Let's begin with a tyrosine. It sits in a loop near the end of our target, 5-hydroxyisourate hydrolase, and offers a binder both a flat ring to lean on and a hydroxyl for hydrogen bonding.

Here is the target: MGKLTTHVLDTAKGKPGAEIEVSLFRLDGNTLQHVITMTTNHDGRTNEPLLEETDFQRGKYQLQFNTAEYFIKSGVALSDIPFLDDVVIRFGIDDEKAHYHVPLLVSPYSFSTYRGS

And here is our starting design, a 64-residue minibinder: DIVDELEARYRALFELLADDDEDDDLEGMFDAFMAQARPELSEEEYRELRERMLRVFEELRNSQ

Backbone model:
């Protein structure tokens, strides 16, 4: 059975992005349907997959990470309007049996992702 | 020295990932870290960091 997981790494401080709110949405035509919201644990992961078993379905999805809130809570001085507010990744799931791992490497001014399994 | 600082920071993150089956695309991971570093460095600093981080990746890959 396939599943969707994530992992947040704070590249500015060199440690896991703990206690970051992560929301998953599924695209339904031109609208976003909220699926689940979780918070990362002390390792920067969610305690459960974002999608698994029967909920893991082919489609277009969007992850949203509340990154500016995280940096502010951790004591980082951001501009009045942060350059990165929430970070959003739009992606697709095509293989119903695959593990999709979508990590986020993030600092106040840059982010990157890759697909693992 | 910015290169020393980034290497130490990124090594710490790679060590967290070393035994993680989910982060199995080491080349993608390496590229993602280098993309994060690129804007902070001159060309010479970037080349130096990249050389150092290739060794870190090889060390961690071989220890798995």
């Amino acid at each position: 059975m396939g599943k969707l997981t994530t992992h947040v790494l704070d590249t500015a401080k060199g440690k896991p992005g703990a206690e970051i709110e992560v929301s998953l949405f599924r695209l339904d035509g031109n609208t976003l349907q909220h699926v689940i919201t979780m918070t990362t644990n002390h390792d920067g992961r969610t305690n459960e997959p974002l999608l698994e078993e029967t909920d893991f379905q082919r489609g277009k999805y969007q992850l949203q990470f509340n990154t500016a809130e995280y940096f502010i809570k951790s004591g980082v001085a951001l501009s009045d309007i942060p350059f990165l507010d929430d970070v959003v990744i739009r992606f697709g799931i095509d293989d119903e049996k695959a593990h999709y791992h979508v990590p986020l490497l993030v600092s106040p001014y840059s982010f990157s992702t890759y697909r693992g399994s | 020295d910015i290169v020393d600082e980034l290497e130490a920071r990124y090594r710490a993150l790679f060590e967290l990932l070393a035994d993680d089956d989910e982060d199995d695309d080491l080349e993608g991971m390496f590229d993602a870290f280098m993309a994060q570093a690129r804007p902070e460095l001159s060309e010479e600093e970037y080349r130096e960091l990249r050389e150092r981080m290739l060794r870190v990746f090889e060390e961690l890959r071989n220890s798995q």

That tyrosine is the target's Y114. The binder meets it with its second helix and an acidic loop, while its first helix lies along target residues L9 to P16. Every structure and outcome here is a model's prediction, untested by experiment. Each trial mutates the best binder so far, which we'll call the baseline.

## Trial 1: D23H and Q36W

In the binder's loop, D23 hydrogen-bonds to target H7, H101 and Y114. On helix 2, Q36 bonds to target T11 and the backbone of L105 and S110. The variant ranks far worse. It has no reliable pose, so we can only suspect that the rings cost hydrogen bonds or crowd the site.

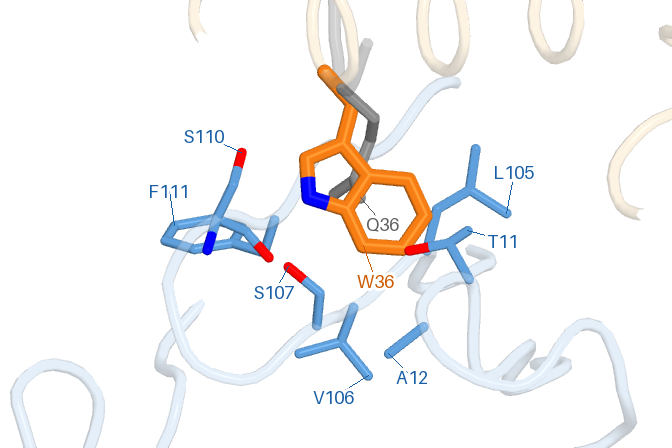
Q36W laid onto the earlier pose near target T11, L105 and S110, with the old side chain gray, the new one orange and target residues blue. Only one of the repeated predictions is pictured each time, with dashes for its possible hydrogen bonds; the text follows the consensus of the predictions, so the two can differ.

## Trial 2: D23E and D25Y

Now we lengthen D23 and put a ring at neighboring D25, which only grazes target Y114 and R115. The ranking hardly moves, and the baseline stays. Y25 rests against target R115 through S117, while E23 holds no lasting contact. Perhaps gain and loss cancel.

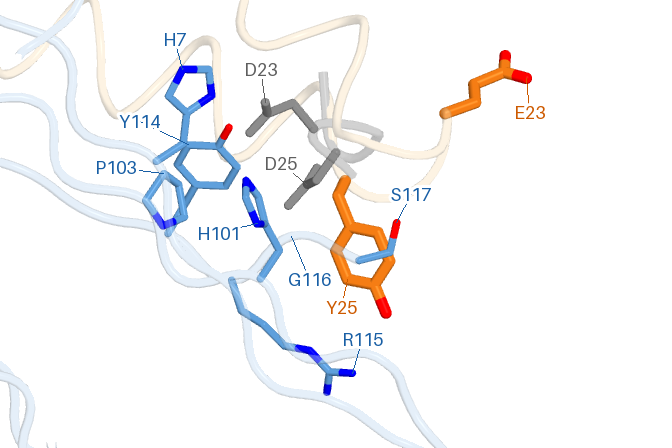
D23E and D25Y near target H7, H101 and Y114 through S117.

## Trial 3: M29L and Q36M

On helix 2, M29 leans on target Y114, and Q36 makes its hydrogen bonds around target T11. The calculation disfavors this pair. L29 touches target L105 and Y114, and M36 extends to V106 and S112. But methionine cannot replace the amide's bonds, and bonds to target S112 and S117 vanish elsewhere, which may outweigh the packing.

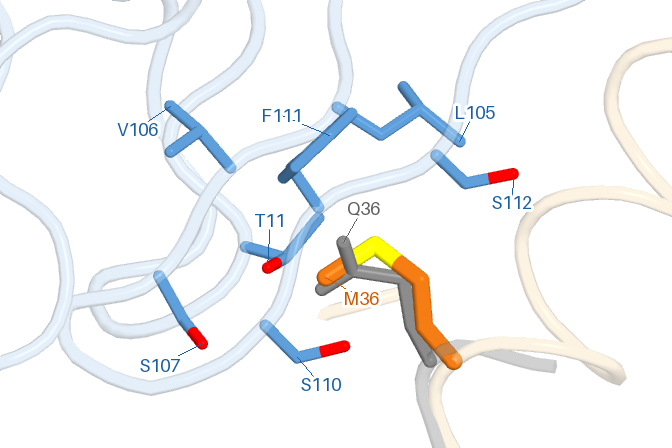
Q36M among target T11, V106 and S110 through S112.

## Trial 4: D25Q and Q36M

Q36M again removes that amide, this time with a mutation at D25, which skims the target's tail. The design ranks better and becomes the baseline.

Q25 meets target G116, and M36 lies across target T11, L105, V106 and S110 through S112. Binder D20 also gains a hydrogen bond to target H101. Since Q36M appeared in the previous trial too, its partner seems to matter, though neither mutation is tested alone.

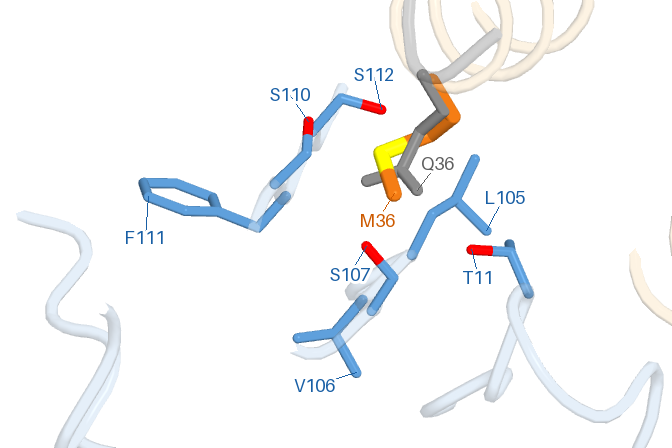
Q36M beside target T11, L105, V106 and F111.

## Trial 5: D20N and M29F

In this baseline, loop residue D20 forms a salt bridge with target R45 and hydrogen bonds with H7 and H101. M29 still contacts target Y114. These mutations are strongly disfavored, and no dependable pose emerges. Asparagine keeps aspartate's shape without its charge, a plausible cost, but the bulky phenylalanine could also be responsible.

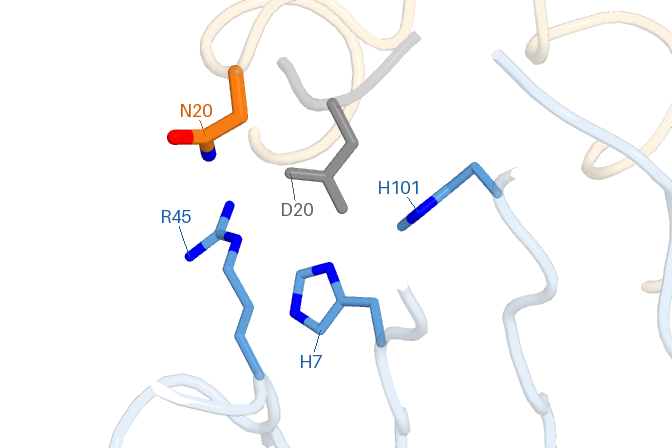
D20N laid onto the earlier pose, with target H7, R45 and H101.

## Trial 6: D20H and M29E

At the same positions, histidine replaces the acid facing target R45, and glutamate replaces the methionine on target Y114. This ranks far worse, with the binder's placement uncertain. Losing a salt bridge and pressing a charge against an aromatic ring could each hurt.

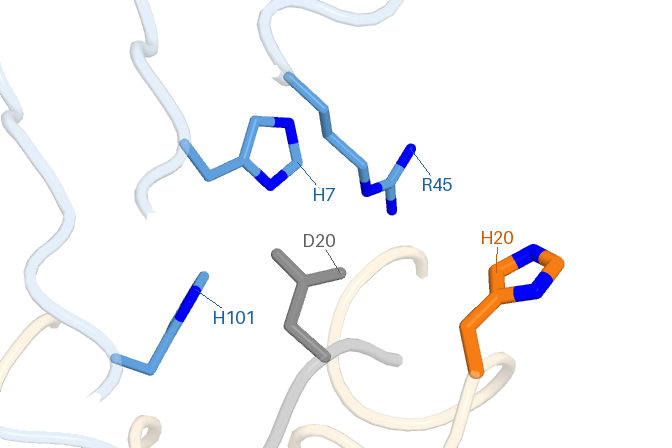
D20H superimposed on the earlier pose, near target H7, R45 and H101.

## Trial 7: D21Y and G28V

Loop residue D21 hydrogen-bonds to target Y114 and the S117 backbone, while G28, on helix 2, scarcely reaches Y114. The result ranks worse. Y21 bonds to target H7 and H101, and V28 contacts Y114, but binder D20 loses its bond to H7. The new tyrosine may be competing with an existing partner.

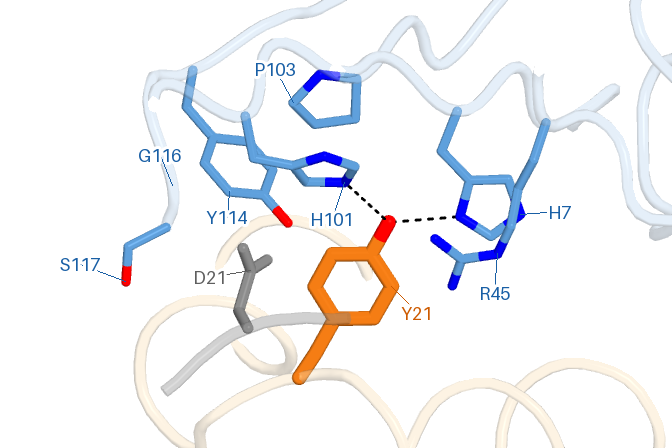
D21Y with target H7, H101, Y114 and S117.

## Trial 8: R9Q and M36L

On helix 1, R9 hydrogen-bonds to the target backbone at T11 and A12. M36 spans the target strands carrying L105 and F111. The calculation disfavors the change. Q9 makes only glancing contact, and L36 loses target V106 and S112. Both replacements are shorter, so reach may be the problem.

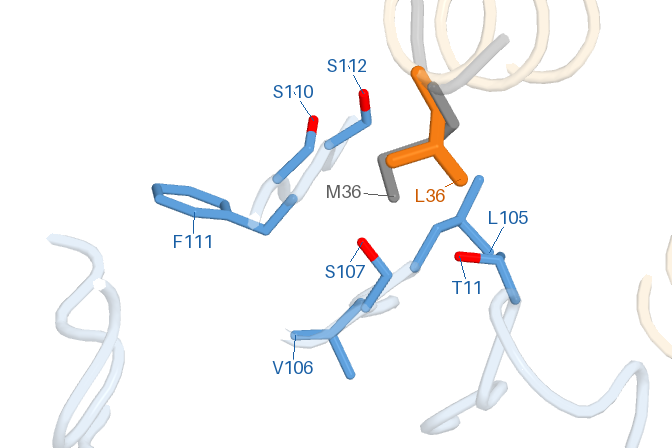
M36L near target L105, V106, F111 and S112.

## Trial 9: L17Y and D20Q

L17, on helix 1, nestles against target H7, L9 and Y114, sharing H7 with binder D20. Mutating both ranks far worse. Y17 retains only target L9, and Q20 merely brushes target D43 and R45. The loss of the aspartate's polar network is a likely contributor.

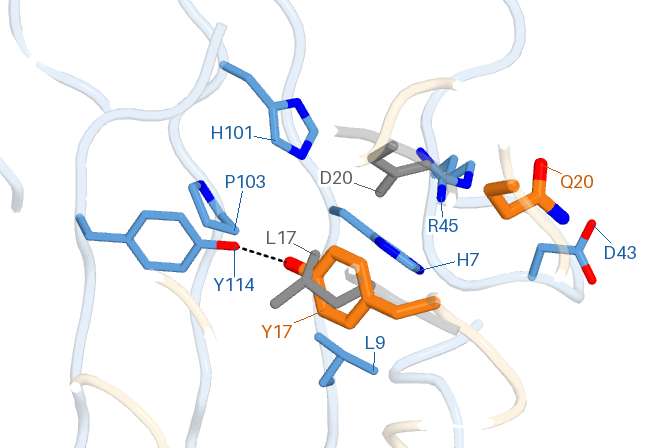
L17Y and D20Q with target H7, L9, D43 and R45.

## Trial 10: L17W and A32W

One tryptophan replaces L17 beside target L9. Another replaces A32 on helix 2, which touches target Y114 and bonds through its backbone to S112. The calculation strongly disfavors them and gives no trustworthy pose. There may simply be too little room for such large rings.

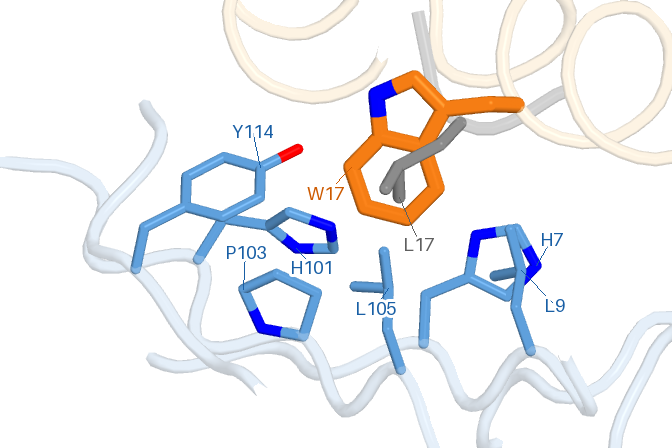
L17W near target H7, L9 and Y114.

## Trial 11: R9E and L17Y

Here we reverse the charge at R9, which holds the target's T11 and A12 backbone, and swap the leucine over target L9 for tyrosine. The design ranks far worse. Its pose shifts, with E9 bonding to the target's G14 backbone and Y17 to target H7 and D43. Meanwhile, binder D20 loses its bonds to both histidines. The new bonds apparently fail to compensate.

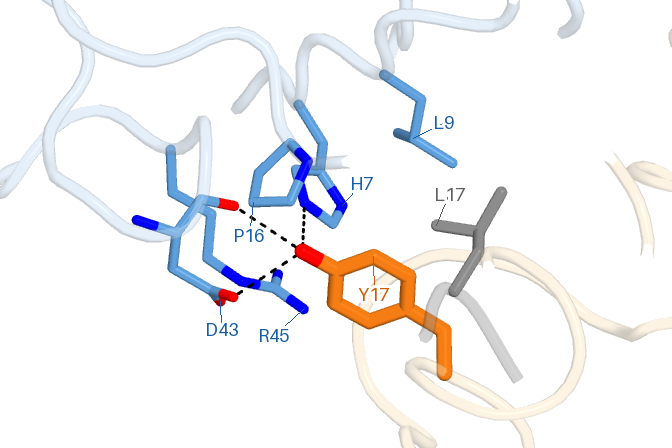
L17Y near target H7, L9 and D43, with the old binder laid onto the new pose.

## Trial 12: L13E and D20Y

L13, on helix 1, covers target L9, T11, G14 and K15, and D20 pairs with target R45. This combination is heavily disfavored. Without a credible pose, we fall back on chemistry: it puts a charge where a leucine was packed and removes one that had a partner.

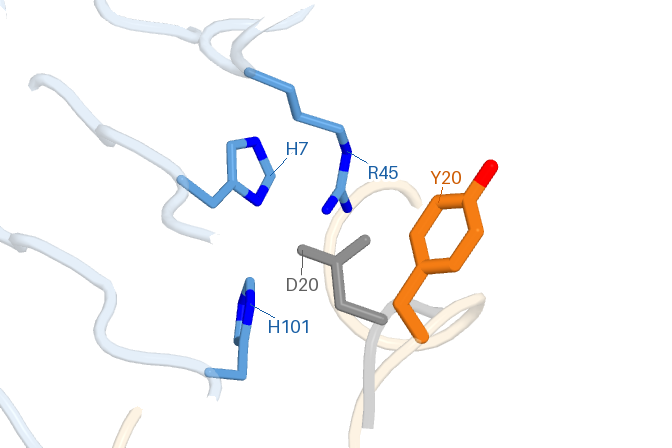
D20Y beside target H7, R45 and H101.

## Trial 13: D20Y and Q25L

Tyrosine again replaces the acid at target R45, now with leucine for Q25, which touches target G116. The pair ranks far worse. Y20 lies against target H99 and H101, and L25 against Y114. Binder D19 picks up the salt bridge to R45, but M36 loses target V106 and F111, suggesting that the disturbance spreads to helix 2.

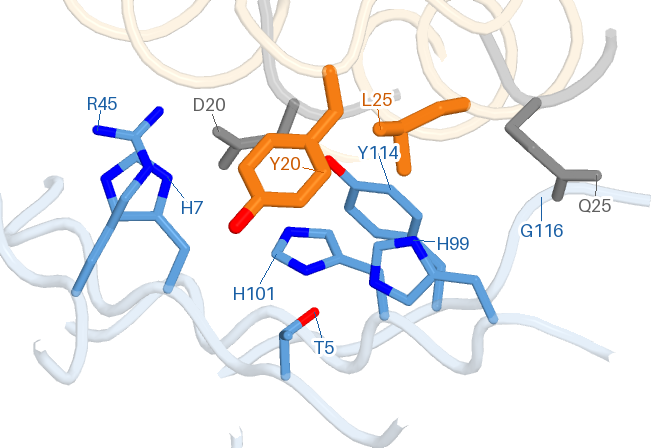
D20Y and Q25L with target R45, H99, H101, Y114 and G116.

## Trial 14: R9M and D20W

Two charged residues become hydrophobic: R9, which bonds to the target backbone at T11 and A12, and D20, which engages target H7, R45 and H101. The calculation strongly disfavors this and cannot settle on a pose. Neither replacement can reproduce the original polar bonds, which may be why.

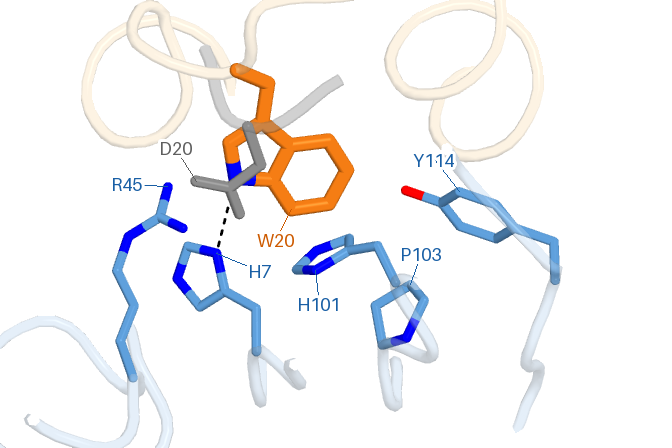
D20W among target H7, R45, H101 and Y114.

## Trial 15: L17H and M36R

Now two hydrophobic residues become polar: L17, over target L9, and M36, over target L105 and V106. The variant ranks far worse. H17 keeps target L9 and bonds to H7, but R36 trades all of methionine's packing for a hydrogen bond to target S107. That patch probably suits a nonpolar chain better.

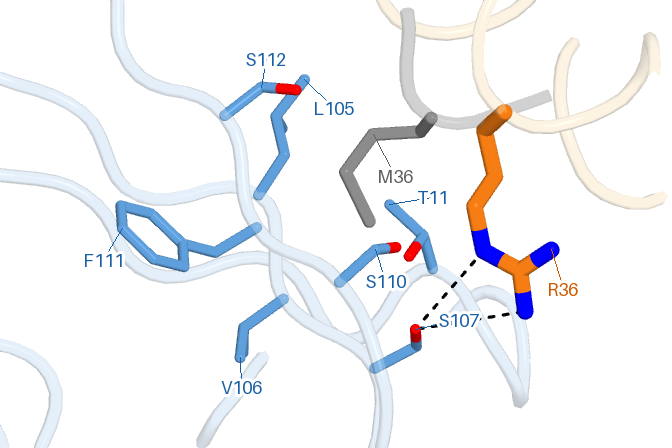
M36R near target L105, V106, S107 and F111.

## Trial 16: D20S and F33Y

We shorten D20, which reaches target H7, R45 and H101, and add a hydroxyl to F33, which sits on target L105 from helix 2. The result is strongly disfavored. Y33 still touches L105, while S20 manages just a hydrogen bond to R45. Serine seems to lack the necessary reach and charge, though the tyrosine may contribute.

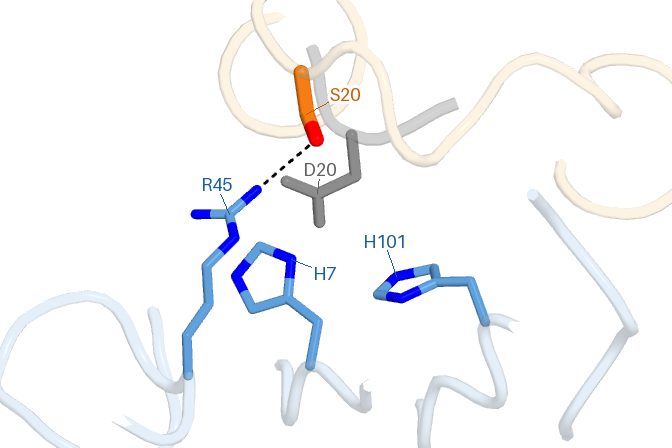
D20S with target H7, R45 and H101.

## Trial 17: M29A and F33L

Both mutations trim helix 2, where M29 contacts target Y114 and F33 contacts target L105. The calculation strongly favors this design, and it becomes the baseline.

A29 and L33 keep the same partners, and binder L17 loses its contact with target H7, so the contacts don't explain the gain. Smaller side chains might let the helix seat more comfortably, but we cannot divide the credit between them.

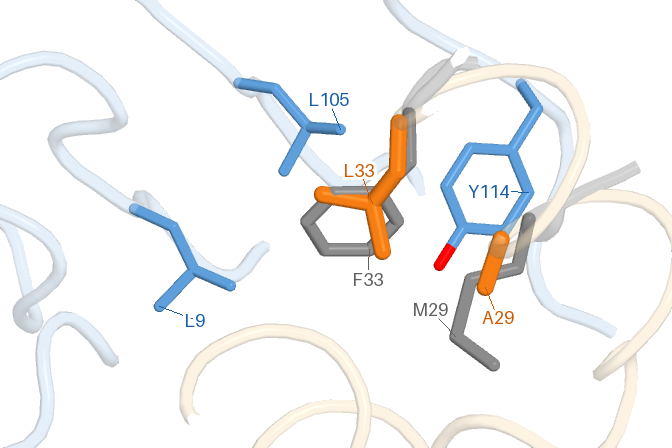
M29A and F33L with target L9, L105 and Y114.

## Trial 18: R9A and L16I

On helix 1, R9 now bonds to the target's T11 backbone and lies along A12 through G14, while L16 touches target P16. The mutations rank far worse. I16 keeps P16, but A9 hardly reaches the target. Binder D20 loses its histidine bonds as E22 and D23 pair with target R45. R9 may therefore help position the whole binder, although L16I could play a part.

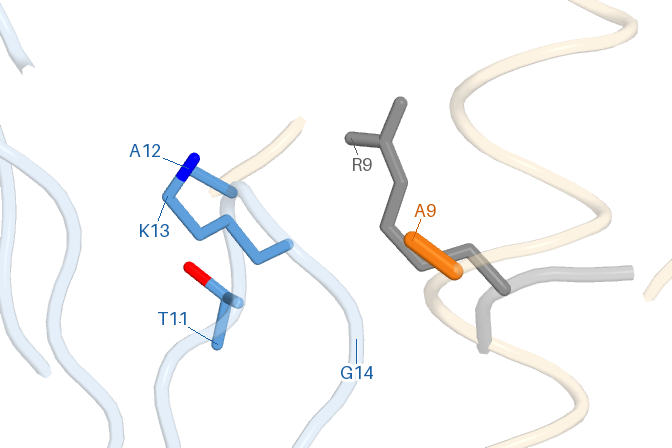
R9A beside target T11, A12, K13 and G14.

## What this target wants

The best design comes from trial 17. It carries D25Q, M29A, F33L and Q36M, and ranks far better than the start, with a confidently predicted interface.

Here is its sequence: DIVDELEARYRALFELLADDDEDDQLEGAFDALMAMARPELSEEEYRELRERMLRVFEELRNSQ

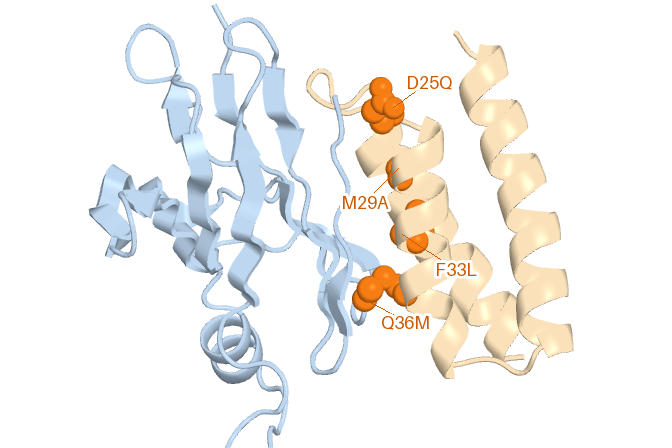
The final complex, with the target pale blue, the binder pale orange and side chains that differ from the start as orange spheres.

What should we take away? Mutations always came in pairs, so lessons about single positions are inferences. Most consistently, the predictions favor aspartate at binder position 20, facing target R45, H7 and H101. Every variant that replaces it ranks far worse. Nearby in the final loop, E22 pairs with target K3, D23 bonds to target Y114, and Q25 rests on target G116.

On helix 1, the predictions favor arginine at 9 to reach the target backbone, with leucines at 13, 16 and 17 covering the target from L9 to P16. On helix 2, they favor modest nonpolar side chains: alanines at 29 and 32 against target Y114, leucine at 33 on target L105, and a flexible methionine at 36 across the strands.

They argue against large rings at 17, 32 or 36, and against charges in place of the packed nonpolar residues. Above all, be wary of a new contact that costs the binder's D20 its hold on the target's histidines.